# Editing a minibinder against CyaY

The target was the iron-sulfur cluster assembly protein CyaY, from Gammaproteobacteria.

Target sequence: MKDHEYHALVDAFFQYVEDTIDESYPDIDCERAGGILTLVFENKTKVILNKQEPLHQIWVATRENGYHFELQGEQWTDNRFGLEIKALLGKACSDQSGEPVTFP

Starting minibinder: DPKLTEEELKELKKMFKAIGLEETVEVLTLKKMAKILKDSLEDMEKEGFVSEENVEKYRKAYDFVMKKLNQ

Predicted structure:
Amino acid sequence: MKDHEYHALVDAFFQYVEDTIDESYPDIDCERAGGILTLVFENKTKVILNKQEPLHQIWVATRENGYHFELQGEQWTDNRFGLEIKALLGKACSDQSGEPVTFP
Amino acid sequence: DPKLTEEELKELKKMFKAIGLEETVEVLTLKKMAKILKDSLEDMEKEGFVSEENVEKYRKAYDFVMKKLNQ
Repeated sequence: MKDHEYHALVDAFFQYVEDTIDESYPDIDCERAGGILTLVFENKTKVILNKQEPLHQIWVATRENGYHFELQGEQWTDNRFGLEIKALLGKACSDQSGEPVTFP
Repeated sequence: DPKLTEEELKELKKMFKAIGLEETVEVLTLKKMAKILKDSLEDMEKEGFVSEENVEKYRKAYDFVMKKLNQ
């Protein structure tokens, strides 16, 4: 995968996350700065999504842990735990917001 | 986790900025930073397509975090 293809896919995914939060979860703030997407919860905890271009990965930091996602087919998957990124984000956002959050 | 001095935190943020993770120092403990960096270095070794310059940036960050954890 070339770097410009990586950026296009990750930018589209970050936009999907932002749109989902903005449309459905008004108590969660999204802040985008370059290759970083930050979700801020009412309890002041954060979930941070970072581009990692050298590995063509998305890194996610939650209150609980740090995760590495790489593209496997059409899904971003953590190769250590087999987690899919939308499932991880749903769980982390649910835990940190106190309301059910899903990324369909 | 050991507490970092202001100078140590500034140095940590500088290293993490070089690898695109500057904001994560506000979220992850040093132990979790070490784990994620170790996993990244293992991935870089396995895949073999990452430049030596990039590997070195991640290794410097990892070594710094491990030094603080071992104090």

Every structure and binding outcome here came from computation, with nothing measured in an experiment.

## Around the target's Q52, P54 and L55

The first design made two edits to the binder, M44R and F49Q, replacing residues that both rested against the target's L55. If I had to sum up the predicted result in a word, it'd be worse. No reliable bound structure emerged. Polar side chains probably suited the leucine poorly, though neither edit was tested alone. The starting sequence remained the parent, meaning the best design so far.

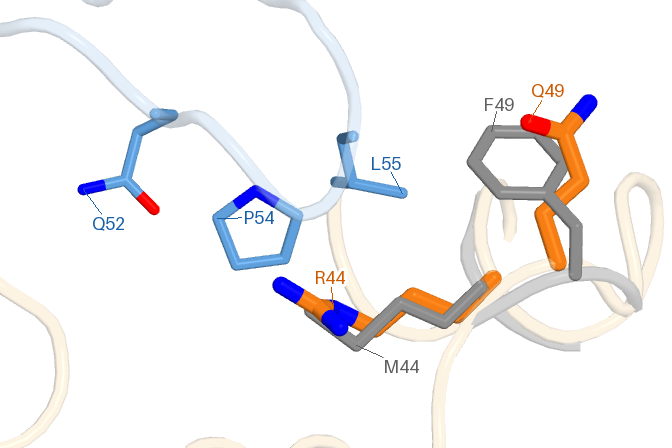
M44R and F49Q near the target's Q52, P54 and L55, with old side chains gray, new ones orange and target residues blue. In every panel, a dashed line is a polar contact in that particular model; the description keeps to bonds found in a majority of the models.

Next came G20Y and Y58L. The binder's loop residue G20 grazed the target around Q52, while Y58 in helix 4 hydrogen-bonded to that glutamine and touched the target's W59. The predicted effect was weaker binding. The complex was uncertain, and either a crowded loop or the missing hydrogen bond could have been responsible.

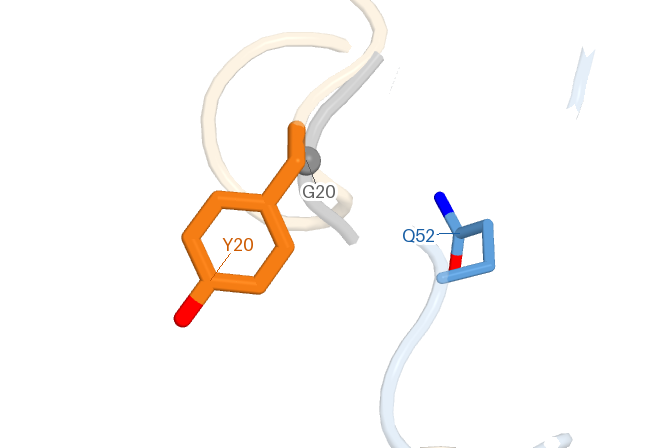
G20Y beside the target's Q52.

Another design paired G20L, at the same glycine, with N54Y, where the binder's helix 4 met the target's P54. I'd call the pair a predicted loser for binding. The binder could not be placed reliably, perhaps because one or both larger side chains lacked room.

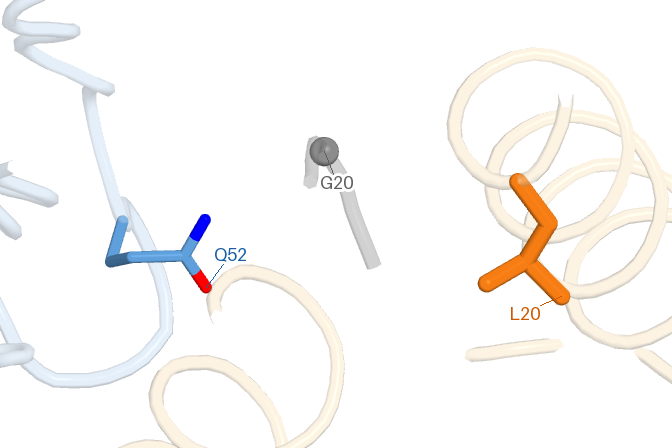
G20L laid onto the parent's pose, near the target's Q52.

## The target's strands and their rim

E23S shortened a residue in the binder's helix 2 that lay against the target's I36 and I48. Predicted affinity after the edit: about the same. Serine kept both contacts, suggesting that glutamate's length and charge added little. The edit was not kept.

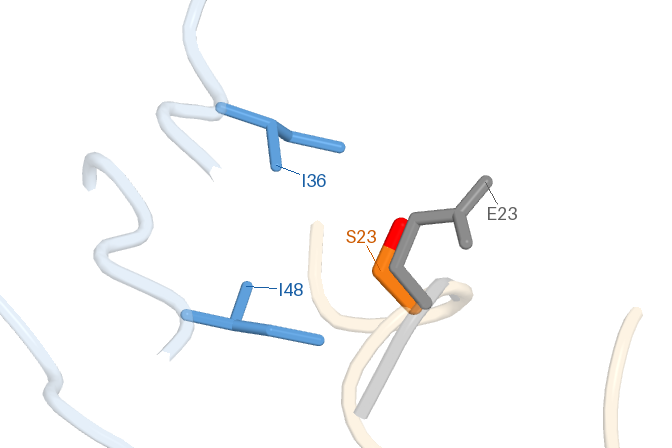
E23S next to the target's I36 and I48.

S40R replaced a small serine in the binder's helix 3 that sat against the target's W59. In a word, the prediction was worse. No trustworthy arrangement appeared, and arginine was plausibly too long for the space beside the tryptophan.

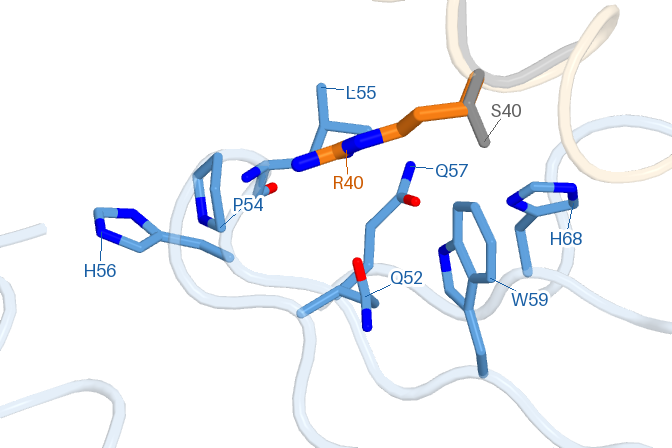
S40R overlaid on the parent's pose, among the target's L55, Q57, W59 and H68.

I36Y and Y58H came together. The binder's I36, in helix 3, touched the target's W59, G66 and H68, with a backbone hydrogen bond to the last. Its Y58 bonded to the target's Q52 and leaned on W59. The expected effect was stronger binding, and this design became the parent.

Y36 kept the isoleucine's contacts, while H58 held onto the tryptophan but lost the hydrogen bond. The binder's E47 gained contact with the target's L55, and its L21 and N54 eased away from the target's Q52 and P54, respectively. A tyrosine ring may have covered the aromatic patch more fully, but the credit could belong to either edit.

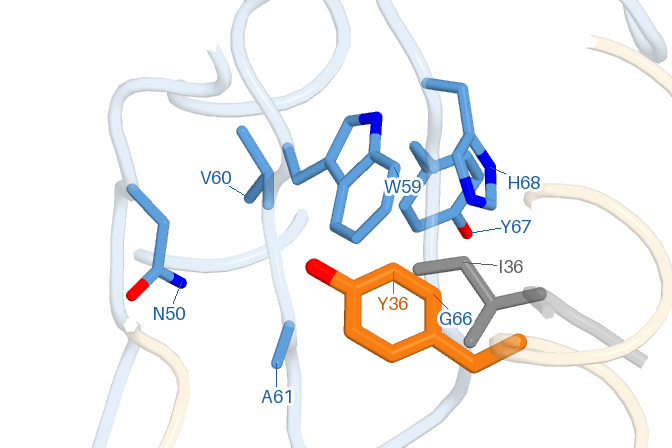
I36Y with the target's W59, G66 and H68.

N54T altered a helix 4 residue that now only brushed the target's P54. I'd call it a loser for predicted binding. The binder's placement became uncertain, which so faint a contact did not explain.

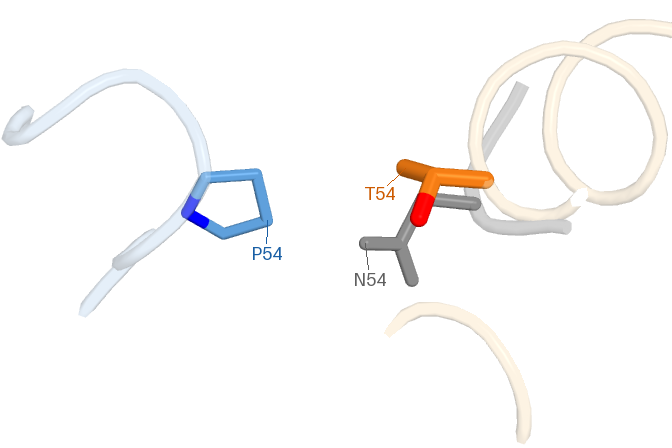
N54T beside the target's P54.

L21I reshaped a side chain in the binder's helix 2 that nestled against the target's N50 and W59. Computed affinity afterward: greatly improved, making this the new parent. Isoleucine touched the same partners, but the neighboring G20 gained a backbone hydrogen bond to the target's N50. Branching nearer the backbone may have settled that loop.

Other shifts were mixed. The binder's D39 met the target's H68, its K35 approached the target's like-charged R80, and it lost a hydrogen bond to the target's N79 and some contact with L55.

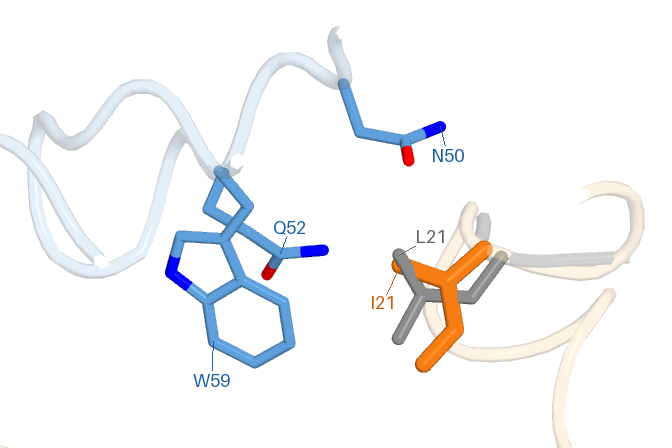
L21I among the target's N50, Q52 and W59.

## Helix 3 and the target's L55, E70 and R80

M44A trimmed the binder's methionine that lay on the target's L55. Summed up briefly, the prediction was far worse. Alanine scarcely reached the leucine, and although the binder's F49 picked up contact there, it apparently could not replace methionine's hydrophobic bulk.

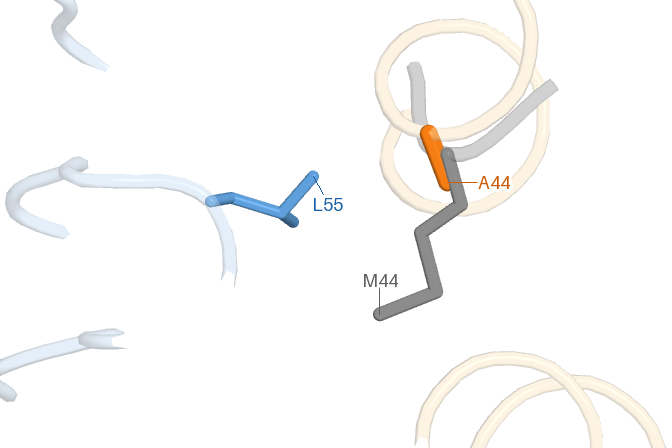
M44A facing the target's L55.

D43L replaced a binder aspartate that touched the target's L55, hydrogen-bonded to its Q57 and formed a salt bridge with its R80. The modelled effect was much weaker binding. There was no dependable complex to inspect, but leucine can make neither polar interaction, a likely cause.

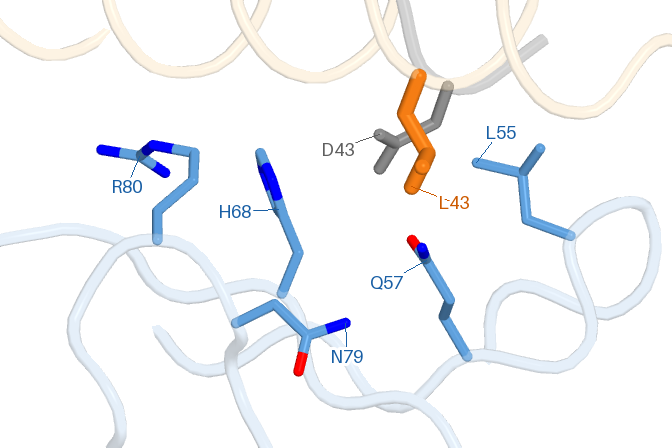
D43L near the target's L55, Q57 and R80.

E47K reversed the charge of a binder glutamate lying close to the target's E70, which is also negative. I'd call it a predicted winner for binding, and it was carried forward. Lysine formed a salt bridge with E70 and lay along the target's L55. The binder's L28 and V50 also gained contacts with the target's N65 and L55, respectively. Turning repulsion into attraction probably drove the gain.

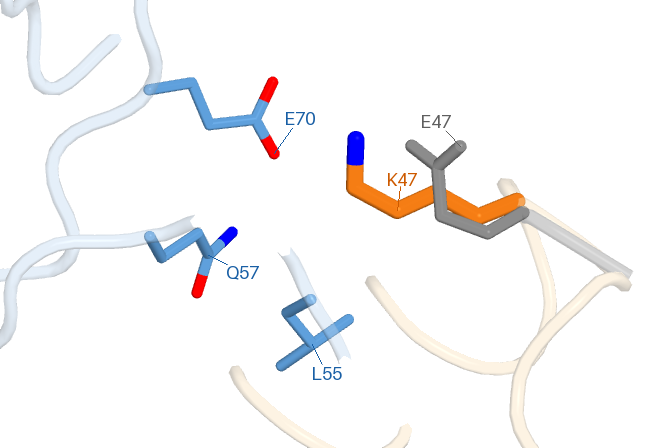
E47K with the target's L55, Q57 and E70.

S40G and D43N changed the binder's serine against the target's W59, and its aspartate that bonded to the target's Q57 and R80 near E70. Expected affinity after both edits: sharply reduced. Glycine hardly reached the tryptophan, and asparagine kept the hydrogen bond and touched the target's L55 but lost the salt bridge. The binder's D39 also lost its backbone bond to R80. Either edit might have accounted for the drop.

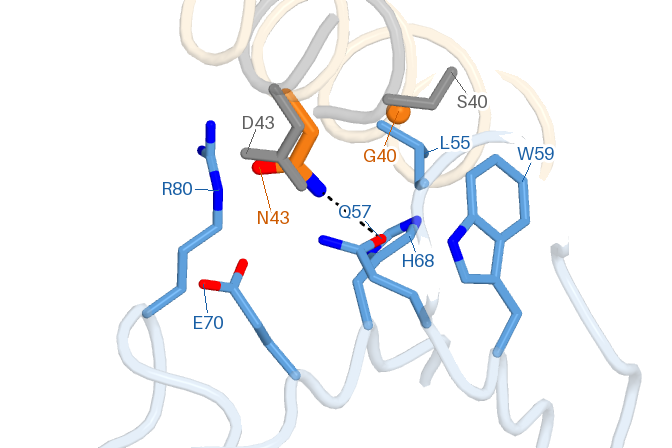
D43N and S40G near the target's Q57, W59, E70 and R80.

## The binder's loops and flanking helices

I19L and L28A were made together. The binder's I19, in helix 1, had a backbone hydrogen bond to the target's Q52, and its loop residue L28 covered the target's A61 and N65. If I had to sum up the prediction, it'd be much worse. No convincing complex formed in the model. Lost packing at position 28 or a changed shape at 19 could have been to blame.

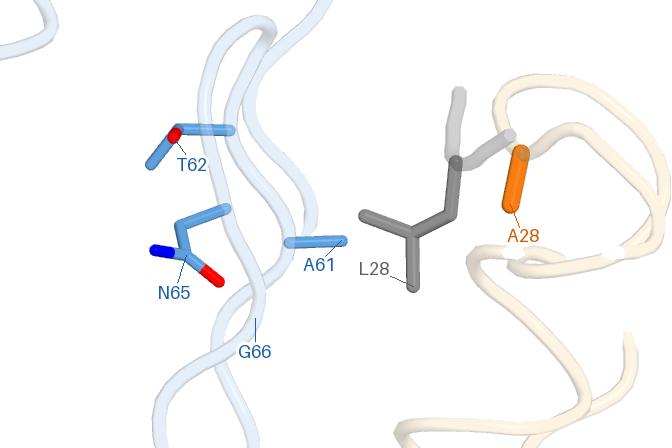
L28A beside the target's A61, T62, N65 and G66.

D43L was then made in the parent carrying K47, where the aspartate still bonded to the target's Q57 and R80 and sat near its E70. The computed effect was far weaker binding. Placement was again unreliable, suggesting that these polar bonds outweighed any repulsion from E70.

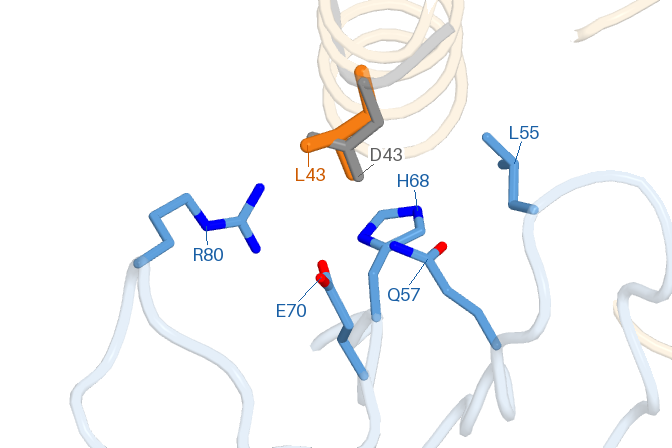
D43L among the target's Q57, E70 and R80.

K47R exchanged one positive residue for another where the binder touched the target's L55 and paired with its E70. I'd call this a loser for modelled binding. Arginine kept the salt bridge, but both it and the binder's V50 lost contact with L55. Lysine's hydrocarbon stretch seemed to matter alongside its charge.

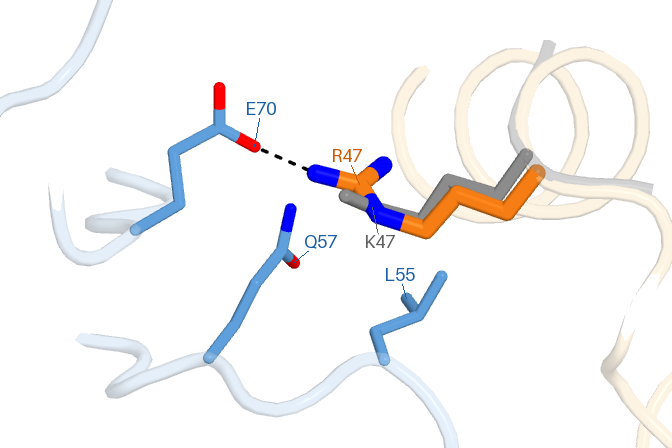
K47R near the target's L55, Q57 and E70.

G20S added a small side chain to the binder's loop glycine, which had a backbone hydrogen bond to the target's N50. Predicted affinity: essentially unchanged, so the parent stayed. The bond survived, though the binder's L28 slipped off the target's N65. The loop apparently had room for serine.

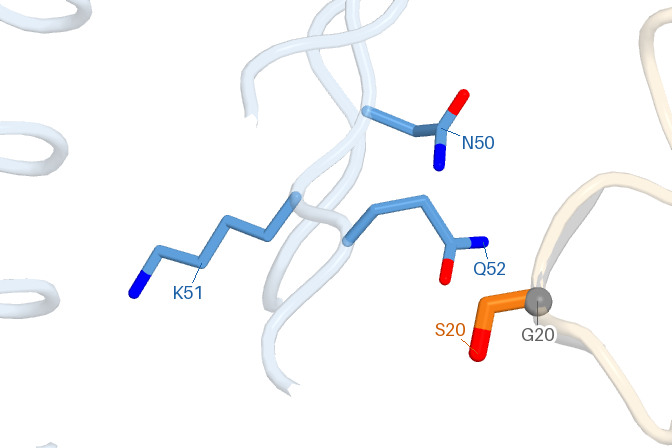
G20S alongside the target's N50, K51 and Q52.

S40I put a branched hydrophobic residue in place of the binder's serine against the target's W59. In short, the prediction was far worse. Isoleucine still touched the tryptophan, but the binder's Y36 lost its backbone bond to the target's H68, and its I21 and K32 lost packing against the target's N50 and N65. The extra bulk may have wedged the surfaces apart.

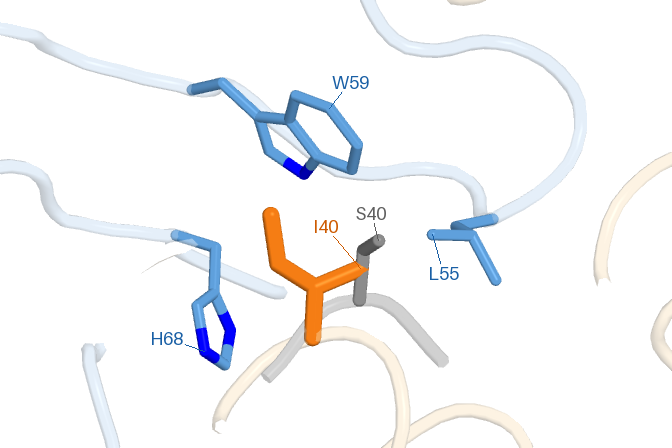
S40I with the target's L55, W59 and H68.

I19H changed the binder's helix 1 isoleucine, with its backbone bond to the target's Q52. The expected effect was a large loss of binding. That bond remained, and the binder's L28 gained contact with the target's G66, but its G20 no longer bonded to the target's N50. Isoleucine may have helped position the adjoining loop.

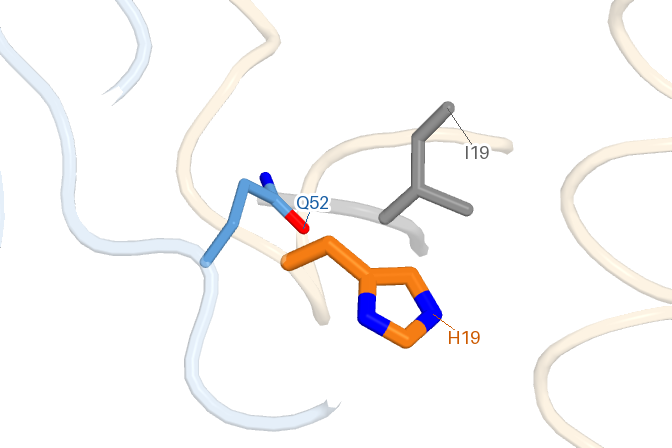
I19H beside the target's Q52.

I19S placed a small polar residue at that same position by the target's Q52. I'd call it a heavy loser for predicted binding. The backbone bond persisted, yet the binder's I21, K32 and H58 lost packing against the target's N50, N65 and W59, respectively. Such scattered losses suggested that isoleucine supported the binder's own shape.

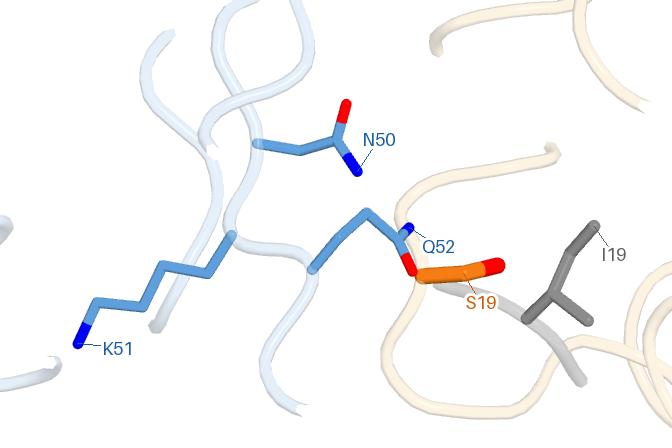
I19S near the target's N50, K51 and Q52.

## The whole interface

The best design carried L21I, I36Y, E47K and Y58H. It was predicted to bind far better than the start, with a confidently modelled interface.

Final sequence: DPKLTEEELKELKKMFKAIGIEETVEVLTLKKMAKYLKDSLEDMEKKGFVSEENVEKHRKAYDFVMKKLNQ

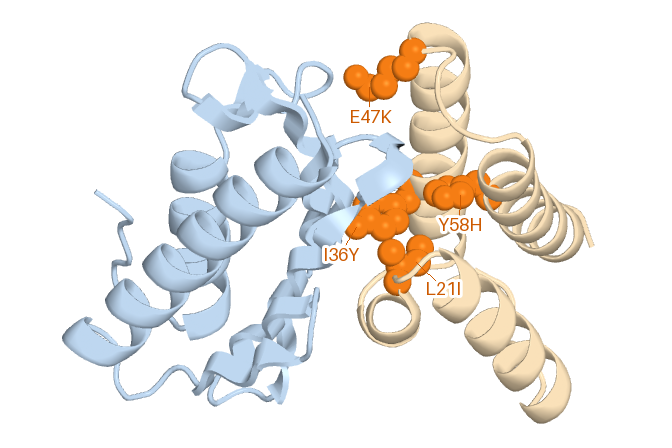
The final complex, with the target pale blue, the binder pale orange and the side chains changed from the start as orange spheres.

The predictions favored a binder that covered the target's W59 with isoleucine at position 21, a small serine at 40, and tyrosine at 36 with histidine at 58, the last two tested only as a pair. Along helix 3, they favored methionine at 44 against the target's L55, aspartate at 43 for its Q57 and R80, and lysine at 47 to reach both its E70 and L55. Isoleucine at binder position 19 appeared to support the nearby backbone bonds, while positions 20 and 23 tolerated serine.

The changes to avoid in the binder, by the same predictions, were adding bulk at 40, removing the charge at 43, shortening 44, putting glutamate or arginine at 47, and replacing I19 or N54.